A binder for this site on bacterial integration host factor subunit beta has to cover a long, uneven stretch of hydrophobic side chains, spread over helices and strands, while accommodating the charged residues around it. Every structure and binding outcome described here comes from computation rather than measurement.

The target sequence: MIKSELVQKLVDENPHLFQKDIENIVGAILNEMGDALARGDRVELRGFGAFSIKNRPARVGRNPRTGEKVAVSEKYVPQFKAGKEIRERLNR

The starting design, a three-helix minibinder of 85 residues: SEFNMPIDLENPAERRLAMSLMRIQLEDIERKLEEDPNADPEEIEMLKELQSMFEEVEKDENASPAEVAMVLFGVVGFYIVLNMQ

Structure prediction before any mutation:
Amino acid sequence: MIKSELVQKLVDENPHLFQKDIENIVGAILNEMGDALARGDRVELRGFGAFSIKNRPARVGRNPRTGEKVAVSEKYVPQFKAGKEIRERLNR
Amino acid sequence: SEFNMPIDLENPAERRLAMSLMRIQLEDIERKLEEDPNADPEEIEMLKELQSMFEEVEKDENASPAEVAMVLFGVVGFYIVLNMQ
């Protein structure tokens, strides 16, 4: 989903906020977190959790049912760890 | 690096915005992973975990701004990574 589509859905669901305020808040969240991820592989929300990106290299895998070779593309896989105290409060 | 969530979750209107954002992003993430033949099992597990956490903060009127911020942080990060590819 592209950013403009996301913002439009948020505007439709939040009639008590001006569209400009929604754009500014969403833009700040996406830009600041995107910039933080671009600066490093690990981003911490102080005391509450951590987010990182793992690279899974391209390789040749196997179809487990047939044994046939399958090309598996490179992928960036997100890694998220919530703080233990908060996870326990959310009954996790 | 250290991140601070640039939204005022003590403001009820901004808290509602955060809930809408998380719901919309989780629905988009789910659709992308269902359509992606290259989806990783770890991504599927993370989606399930974040959906469960979102349901808890959505149902709990007394969920703290920190708890909401933590779930929002995970959802936004996931959304960004999927859209960077």

Each trial modifies the best design so far, the template, and is compared with it. Edited residues are always the binder's, and the partners they touch are the target's.

The first trial puts tryptophan in place of Leu50, which rests on target Phe80 from helix 2, and isoleucine in place of Val71, which grazes Leu90 from helix 3. Predicted affinity decreases. Trp50 stays on Phe80 and Ile71 meets Ile86, so the added bulk seems to offer little.

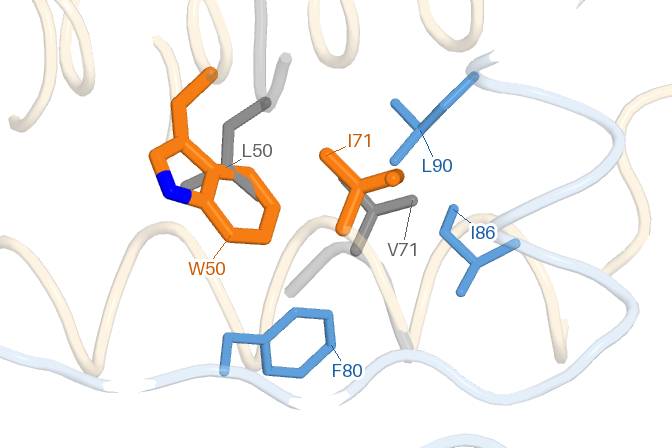
Tryptophan in place of Leu50 and isoleucine in place of Val71 near target Phe80, Ile86 and Leu90, with old side chains gray, new ones orange and target residues blue. In every panel, a dashed line is a polar contact in that particular model; the discussion ignores those that don't recur across predictions.

Next comes methionine in place of Leu21, which touches target Leu6 and Leu10 from helix 1, with leucine in place of Met46, which lies along Pro78, Gln79 and Phe80. The pair outperforms the starting design in silico and becomes the template. Met21 reaches Leu10, Val26 and Ile29, while Leu46 keeps Pro78 and Phe80. Longer reach at position 21 may help, though either edit could be responsible.

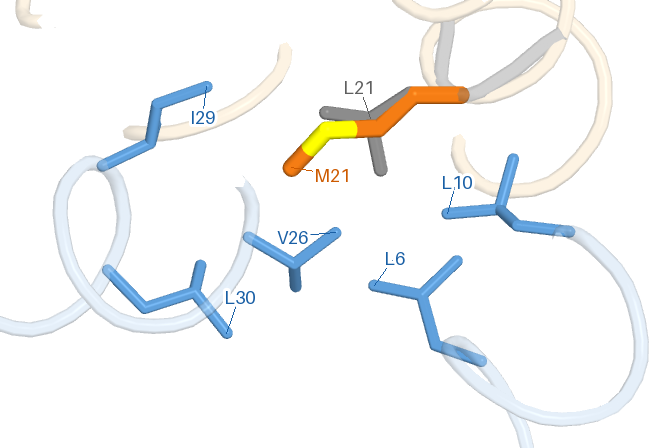
Methionine in place of Leu21, among target Leu6, Leu10, Val26 and Ile29.

Leucine in place of Met5, a loop residue brushing target Ile29 and Leu45, is paired with tryptophan in place of Glu67, which forms a salt bridge with Arg89. The modelled interaction gets weaker. Leu5 remains peripheral, and Trp67 lies against Ile86 and Leu90, perhaps a poor exchange for the charge pair.

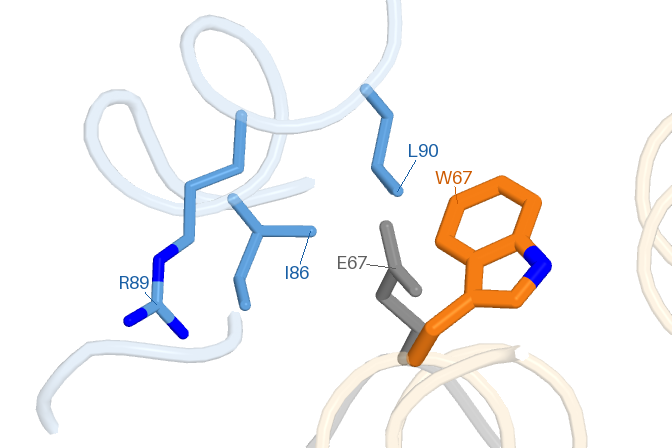
Tryptophan in place of Glu67, beside target Ile86, Arg89 and Leu90.

Alanine goes in place of Ser20, which hydrogen-bonds to target Asn14, and leucine in place of Glu43, which touches Pro78 and pairs with Lys75. Predicted affinity decreases sharply. No reliable bound arrangement emerges, so the new contacts are unknown, but neither replacement can make the original polar interaction.

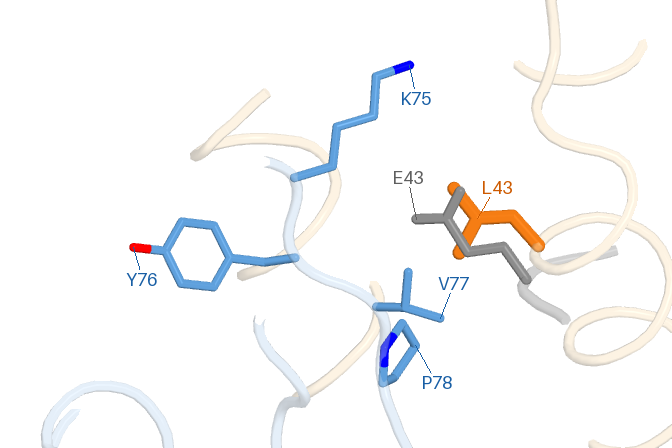
Leucine in place of Glu43, with target Lys75 through Pro78.

The following trial has histidine in place of Arg23, the salt-bridge partner of target Glu13, and phenylalanine in place of Ala69, which just reaches Leu45. It underperforms in silico. Phe69 settles against Leu45, but His23 finds no lasting partner, and the lost bridge may outweigh the added packing.

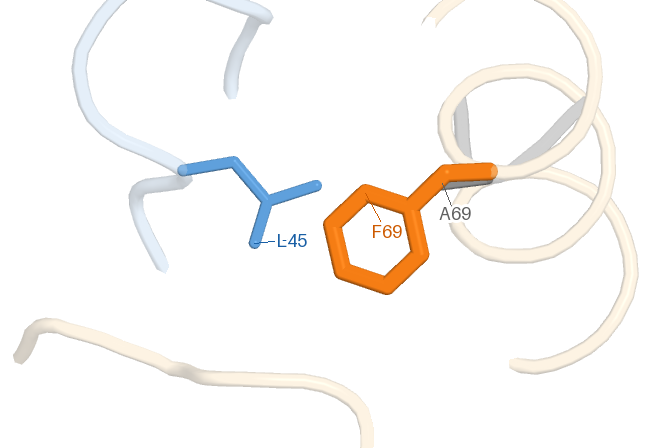
Phenylalanine in place of Ala69, next to target Leu45.

Tyrosine in place of Met53, which contacts target Phe80 and Leu90, comes with histidine in place of Tyr79, which hydrogen-bonds to the Met1 backbone and touches Met1, Leu6 and Leu30. The combination is predicted to be neutral, and the template stays. Tyr53 adds Ala82, whereas His79 only skims Met1 and Leu30, so a gain and a loss may cancel.

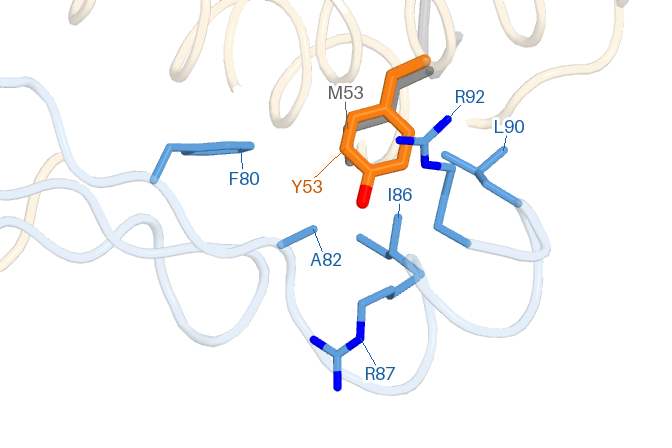
Tyrosine in place of Met53, near target Phe80, Ala82 and Leu90.

Aspartate is tried in place of Phe3, with glutamine in place of Arg16. Phe3 nestles among target Glu32, Met33, Val43 and Leu45 and bonds backbone to backbone with Glu44; Arg16 only brushes Asn14 and His16. Predicted affinity decreases. Gln16 stays marginal, Asp3 holds nothing steadily, and binder Ser1 loses Ala36 and Arg42. This suggests that the ring helps secure the binder's N-terminal segment.

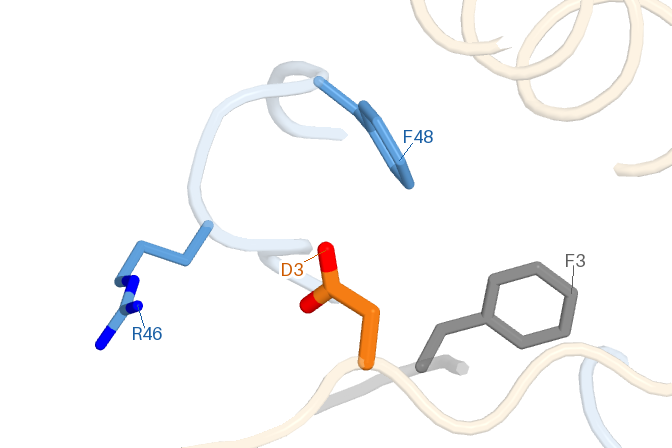
Aspartate in place of Phe3, with the old binder laid onto the new pose and target Arg46 and Phe48 drawn.

Another trial puts aspartate in place of both Ser52, which has no stable partner, and Glu67, which pairs with target Arg89. Predicted affinity is essentially unchanged, and neither edit is kept. Asp52 remains free and Asp67 preserves the salt bridge, so a shorter acid appears adequate.

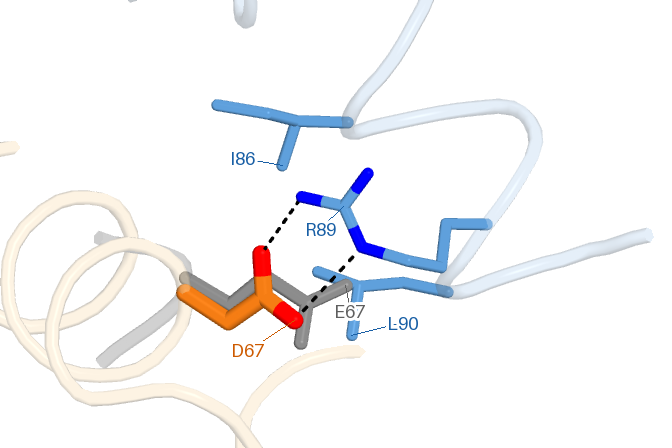
Aspartate in place of Glu67, beside target Ile86, Arg89 and Leu90.

Glutamate in place of Lys32 accompanies lysine in place of Ala69; the originals lightly touch target Met1 and Leu45, respectively. The modelled interaction gets much weaker. Neither new residue makes a steady contact, and binder Asn38 loses its bond to Arg56. A charge near the hydrophobic Leu45 could be costly, but the contacts hardly explain so large a drop.

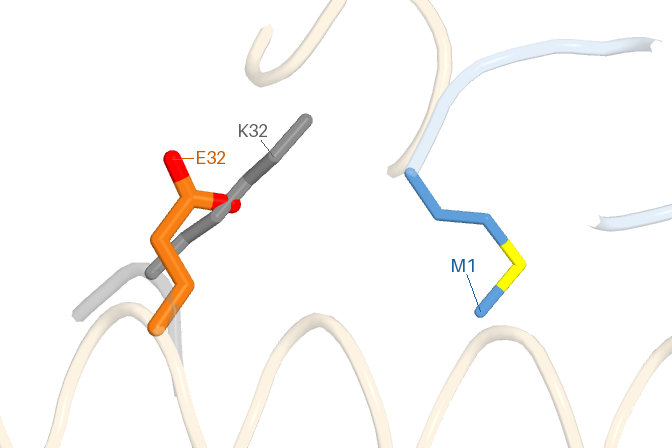
Glutamate in place of Lys32, near target Met1.

Two loop edits follow: methionine in place of Pro6, which sits on target Ala28 and Ile29, and lysine in place of Asn38, which hydrogen-bonds to Arg56, Ser73 and Lys75. They are predicted to be deleterious. Met6 adds Glu32, but Lys38 retains only its backbone bond to Lys75. Lysine probably suits this basic patch poorly, and losing proline may loosen the other loop.

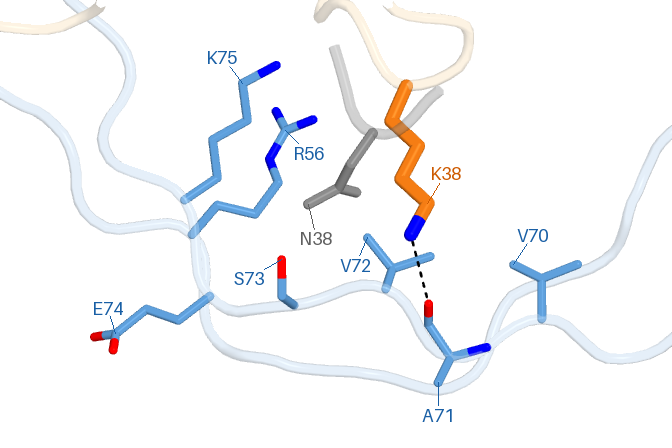
Lysine in place of Asn38, near target Arg56, Ser73 and Lys75.

Leucine goes in place of Phe3, the ring lying by target Met33, Val43 and Leu45, and valine in place of Glu56, which leans on Leu90. This design underperforms the template in silico. Leu3 keeps most of the ring's partners but misses Leu45, and Val56 scarcely reaches Arg89 and Leu90. Both may simply be too short.

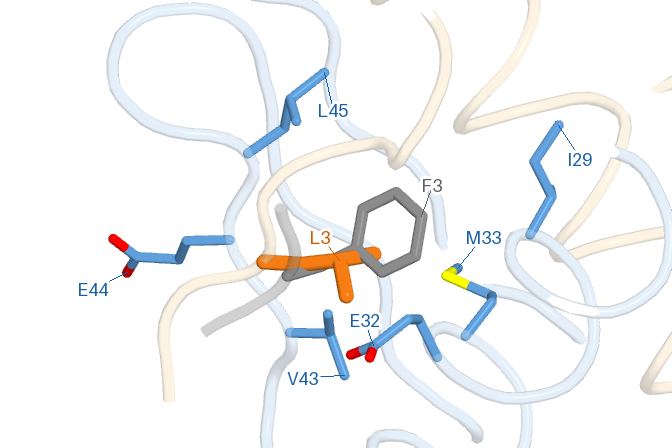
Leucine in place of Phe3, among target Glu32, Met33, Val43 and Leu45.

Valine in place of Gln25, which touches target Leu6, is combined with tyrosine in place of Val81, which meets Phe51, Ile53 and Pro78. The modelled interaction is about as strong as before, so the template stands. Val25 keeps Leu6. Tyr81 trades Phe51 for Val77 and a hydrogen bond to the Tyr76 backbone, while binder Asp36 and Asn38 lose polar contacts, possibly offsetting any gain.

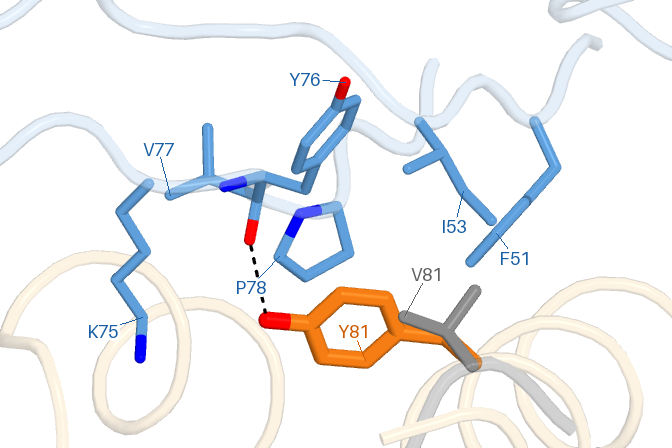
Tyrosine in place of Val81, near target Phe51, Ile53, Tyr76 and Pro78.

Next is tryptophan in place of Leu46, which covers target Pro78 and Phe80, with valine in place of Phe73, whose ring sits among Met33, Val43, Glu44, Leu45, Ala50, Phe51 and Phe80. There is a large decrease in predicted affinity. Trp46 touches Gln79 and Phe80 and bonds to the Pro78 backbone, but Val73 reaches only Met33. An underfilled hydrophobic pocket is the likely cause.

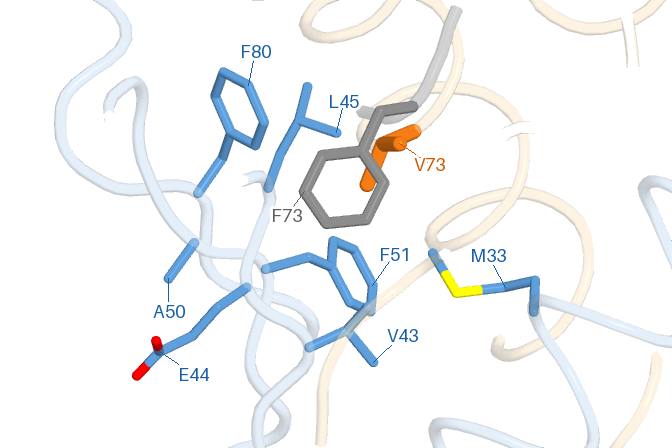
Valine in place of Phe73, among target Met33, Leu45, Phe51 and Phe80.

In helix 1, phenylalanine goes in place of Leu17 and valine in place of Met21. The leucine contacts the target's Leu10, Leu17, Ile22 and Ile25, and the methionine its Leu10, Val26 and Ile29. The pair is predicted to be strongly deleterious. The binder cannot be placed with confidence, so crowding at 17 and a cavity at 21 remain conjectures.

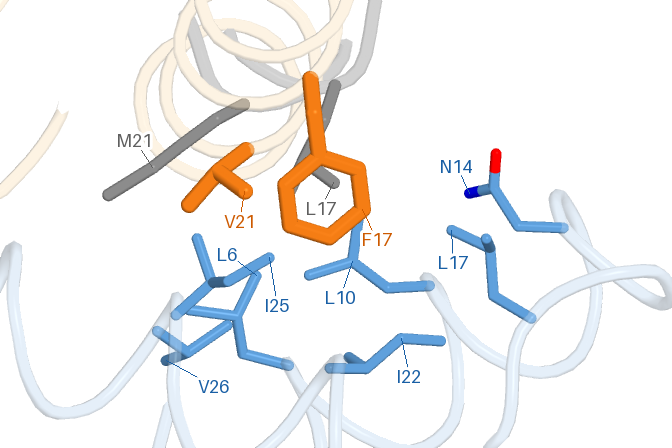
Phenylalanine in place of Leu17 and valine in place of Met21, with target Leu10, Ile22, Ile25 and Val26.

Phenylalanine is then tried in place of Met21, on that same Leu10, Val26 and Ile29 patch, with threonine in place of Met70, which touches target Phe48, Phe80, Ala82 and Ile86. Predicted affinity increases, and both edits enter the template. Phe21 spans Leu6, Leu10 and Val26, while Thr70 keeps all its predecessor's partners except Phe80. The ring may fill the space between the target helices better, although its effect is not isolated.

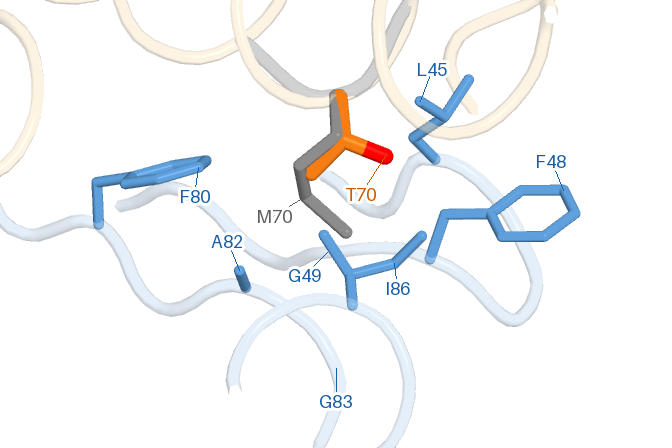
Threonine in place of Met70, near target Phe48, Phe80, Ala82 and Ile86.

Leucine in place of Arg23, still paired with target Glu13, comes with valine in place of Ala69, at the edge of Leu45. The design underperforms by a wide margin in silico. Leu23 has no persistent contact, and Val69 only grazes Phe48. The missing salt bridge is again a suspect, but so is enlarging position 69.

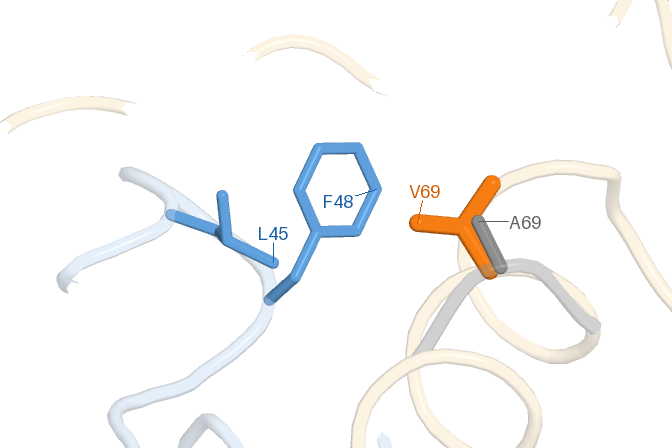
Valine in place of Ala69, beside target Leu45 and Phe48.

Asparagine goes in place of Glu2, whose backbone bonds to target Arg39, and alanine in place of Phe73, in the pocket lined by Met33, Leu45, Phe51 and Phe80. The modelled interaction gets far weaker, and no dependable pose is found. As with valine there, a small side chain at 73 probably leaves the pocket unfilled.

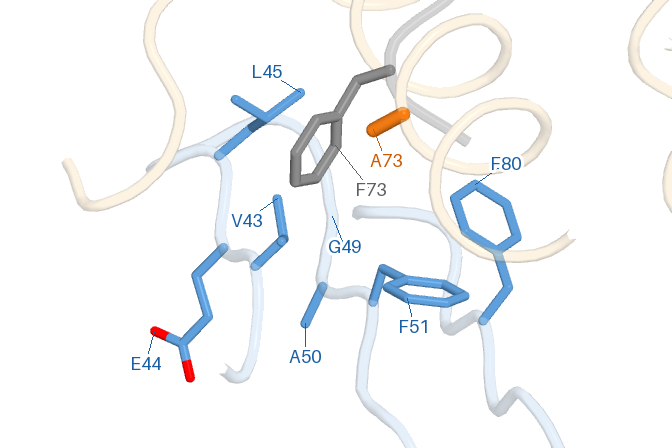
Alanine in place of Phe73, with target Val43, Leu45, Phe51 and Phe80.

Glycine in place of Asn4, whose backbone bonds to target Glu32, is joined by glutamine in place of Leu17, which lies against the target's Leu10, Leu17, Ile22 and Ile25. Predicted affinity decreases steeply. The binder shifts, Gln17 hydrogen-bonds to Asp21, Gly4 loses contact, and binder Ser1 and Glu2 give up backbone bonds. An amide likely fits the hydrophobic patch badly, and glycine may make the N-terminus too flexible.

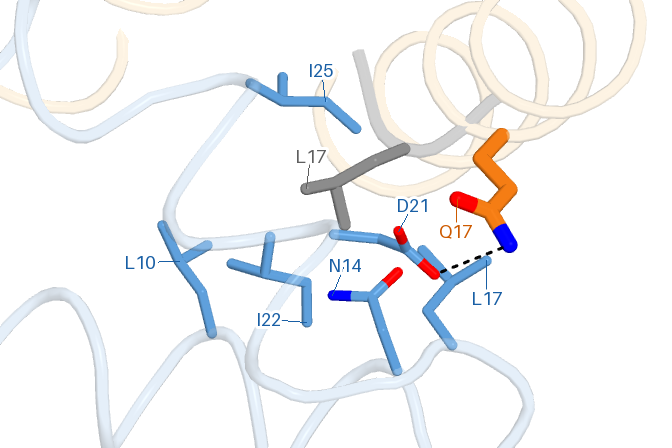
Glutamine in place of Leu17, near target Leu10, Asp21, Ile22 and Ile25.

The best design overall carries phenylalanine in place of Leu21, leucine in place of Met46 and threonine in place of Met70. It outperforms the start in silico, and its interface is predicted with confidence.

Its sequence: SEFNMPIDLENPAERRLAMSFMRIQLEDIERKLEEDPNADPEEIELLKELQSMFEEVEKDENASPAEVATVLFGVVGFYIVLNMQ

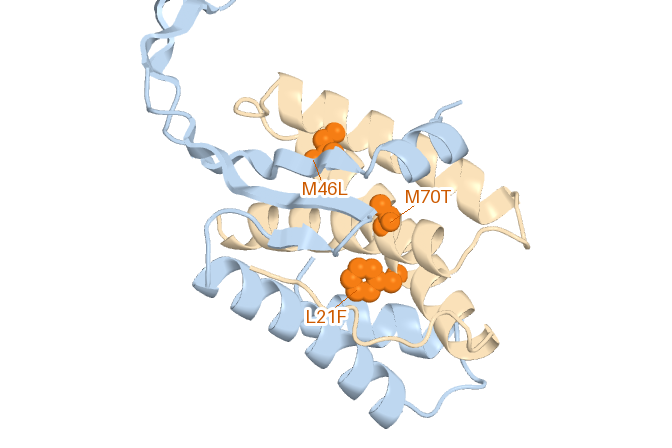
The whole final complex, with the target pale blue, the binder pale orange and the side chains that differ from the start as orange spheres.

Because the edits come in pairs, lessons about single positions are inferences. The predictions favor a binder with aromatic rings at 73, in the pocket around target Leu45 and Phe51, and at 3, beside target Met33 and Val43. Against the target's N-terminal helices they favor leucine at 17 and a large hydrophobic residue, phenylalanine or methionine, at 21. Moderate side chains appear sufficient at binder positions 46, 50 and 70.

Around this core, the predictions favor complementary polar groups: arginine at 23 for target Glu13, glutamate at 43 for Lys75, either acid at 67 for Arg89, and hydrogen-bonding serine and asparagine at 20 and 38. They argue against shrinking the aromatic anchors, putting a polar or bulkier residue at 17, enlarging binder Ala69, bringing lysine toward target Arg56, and trading salt bridges for hydrophobic bulk.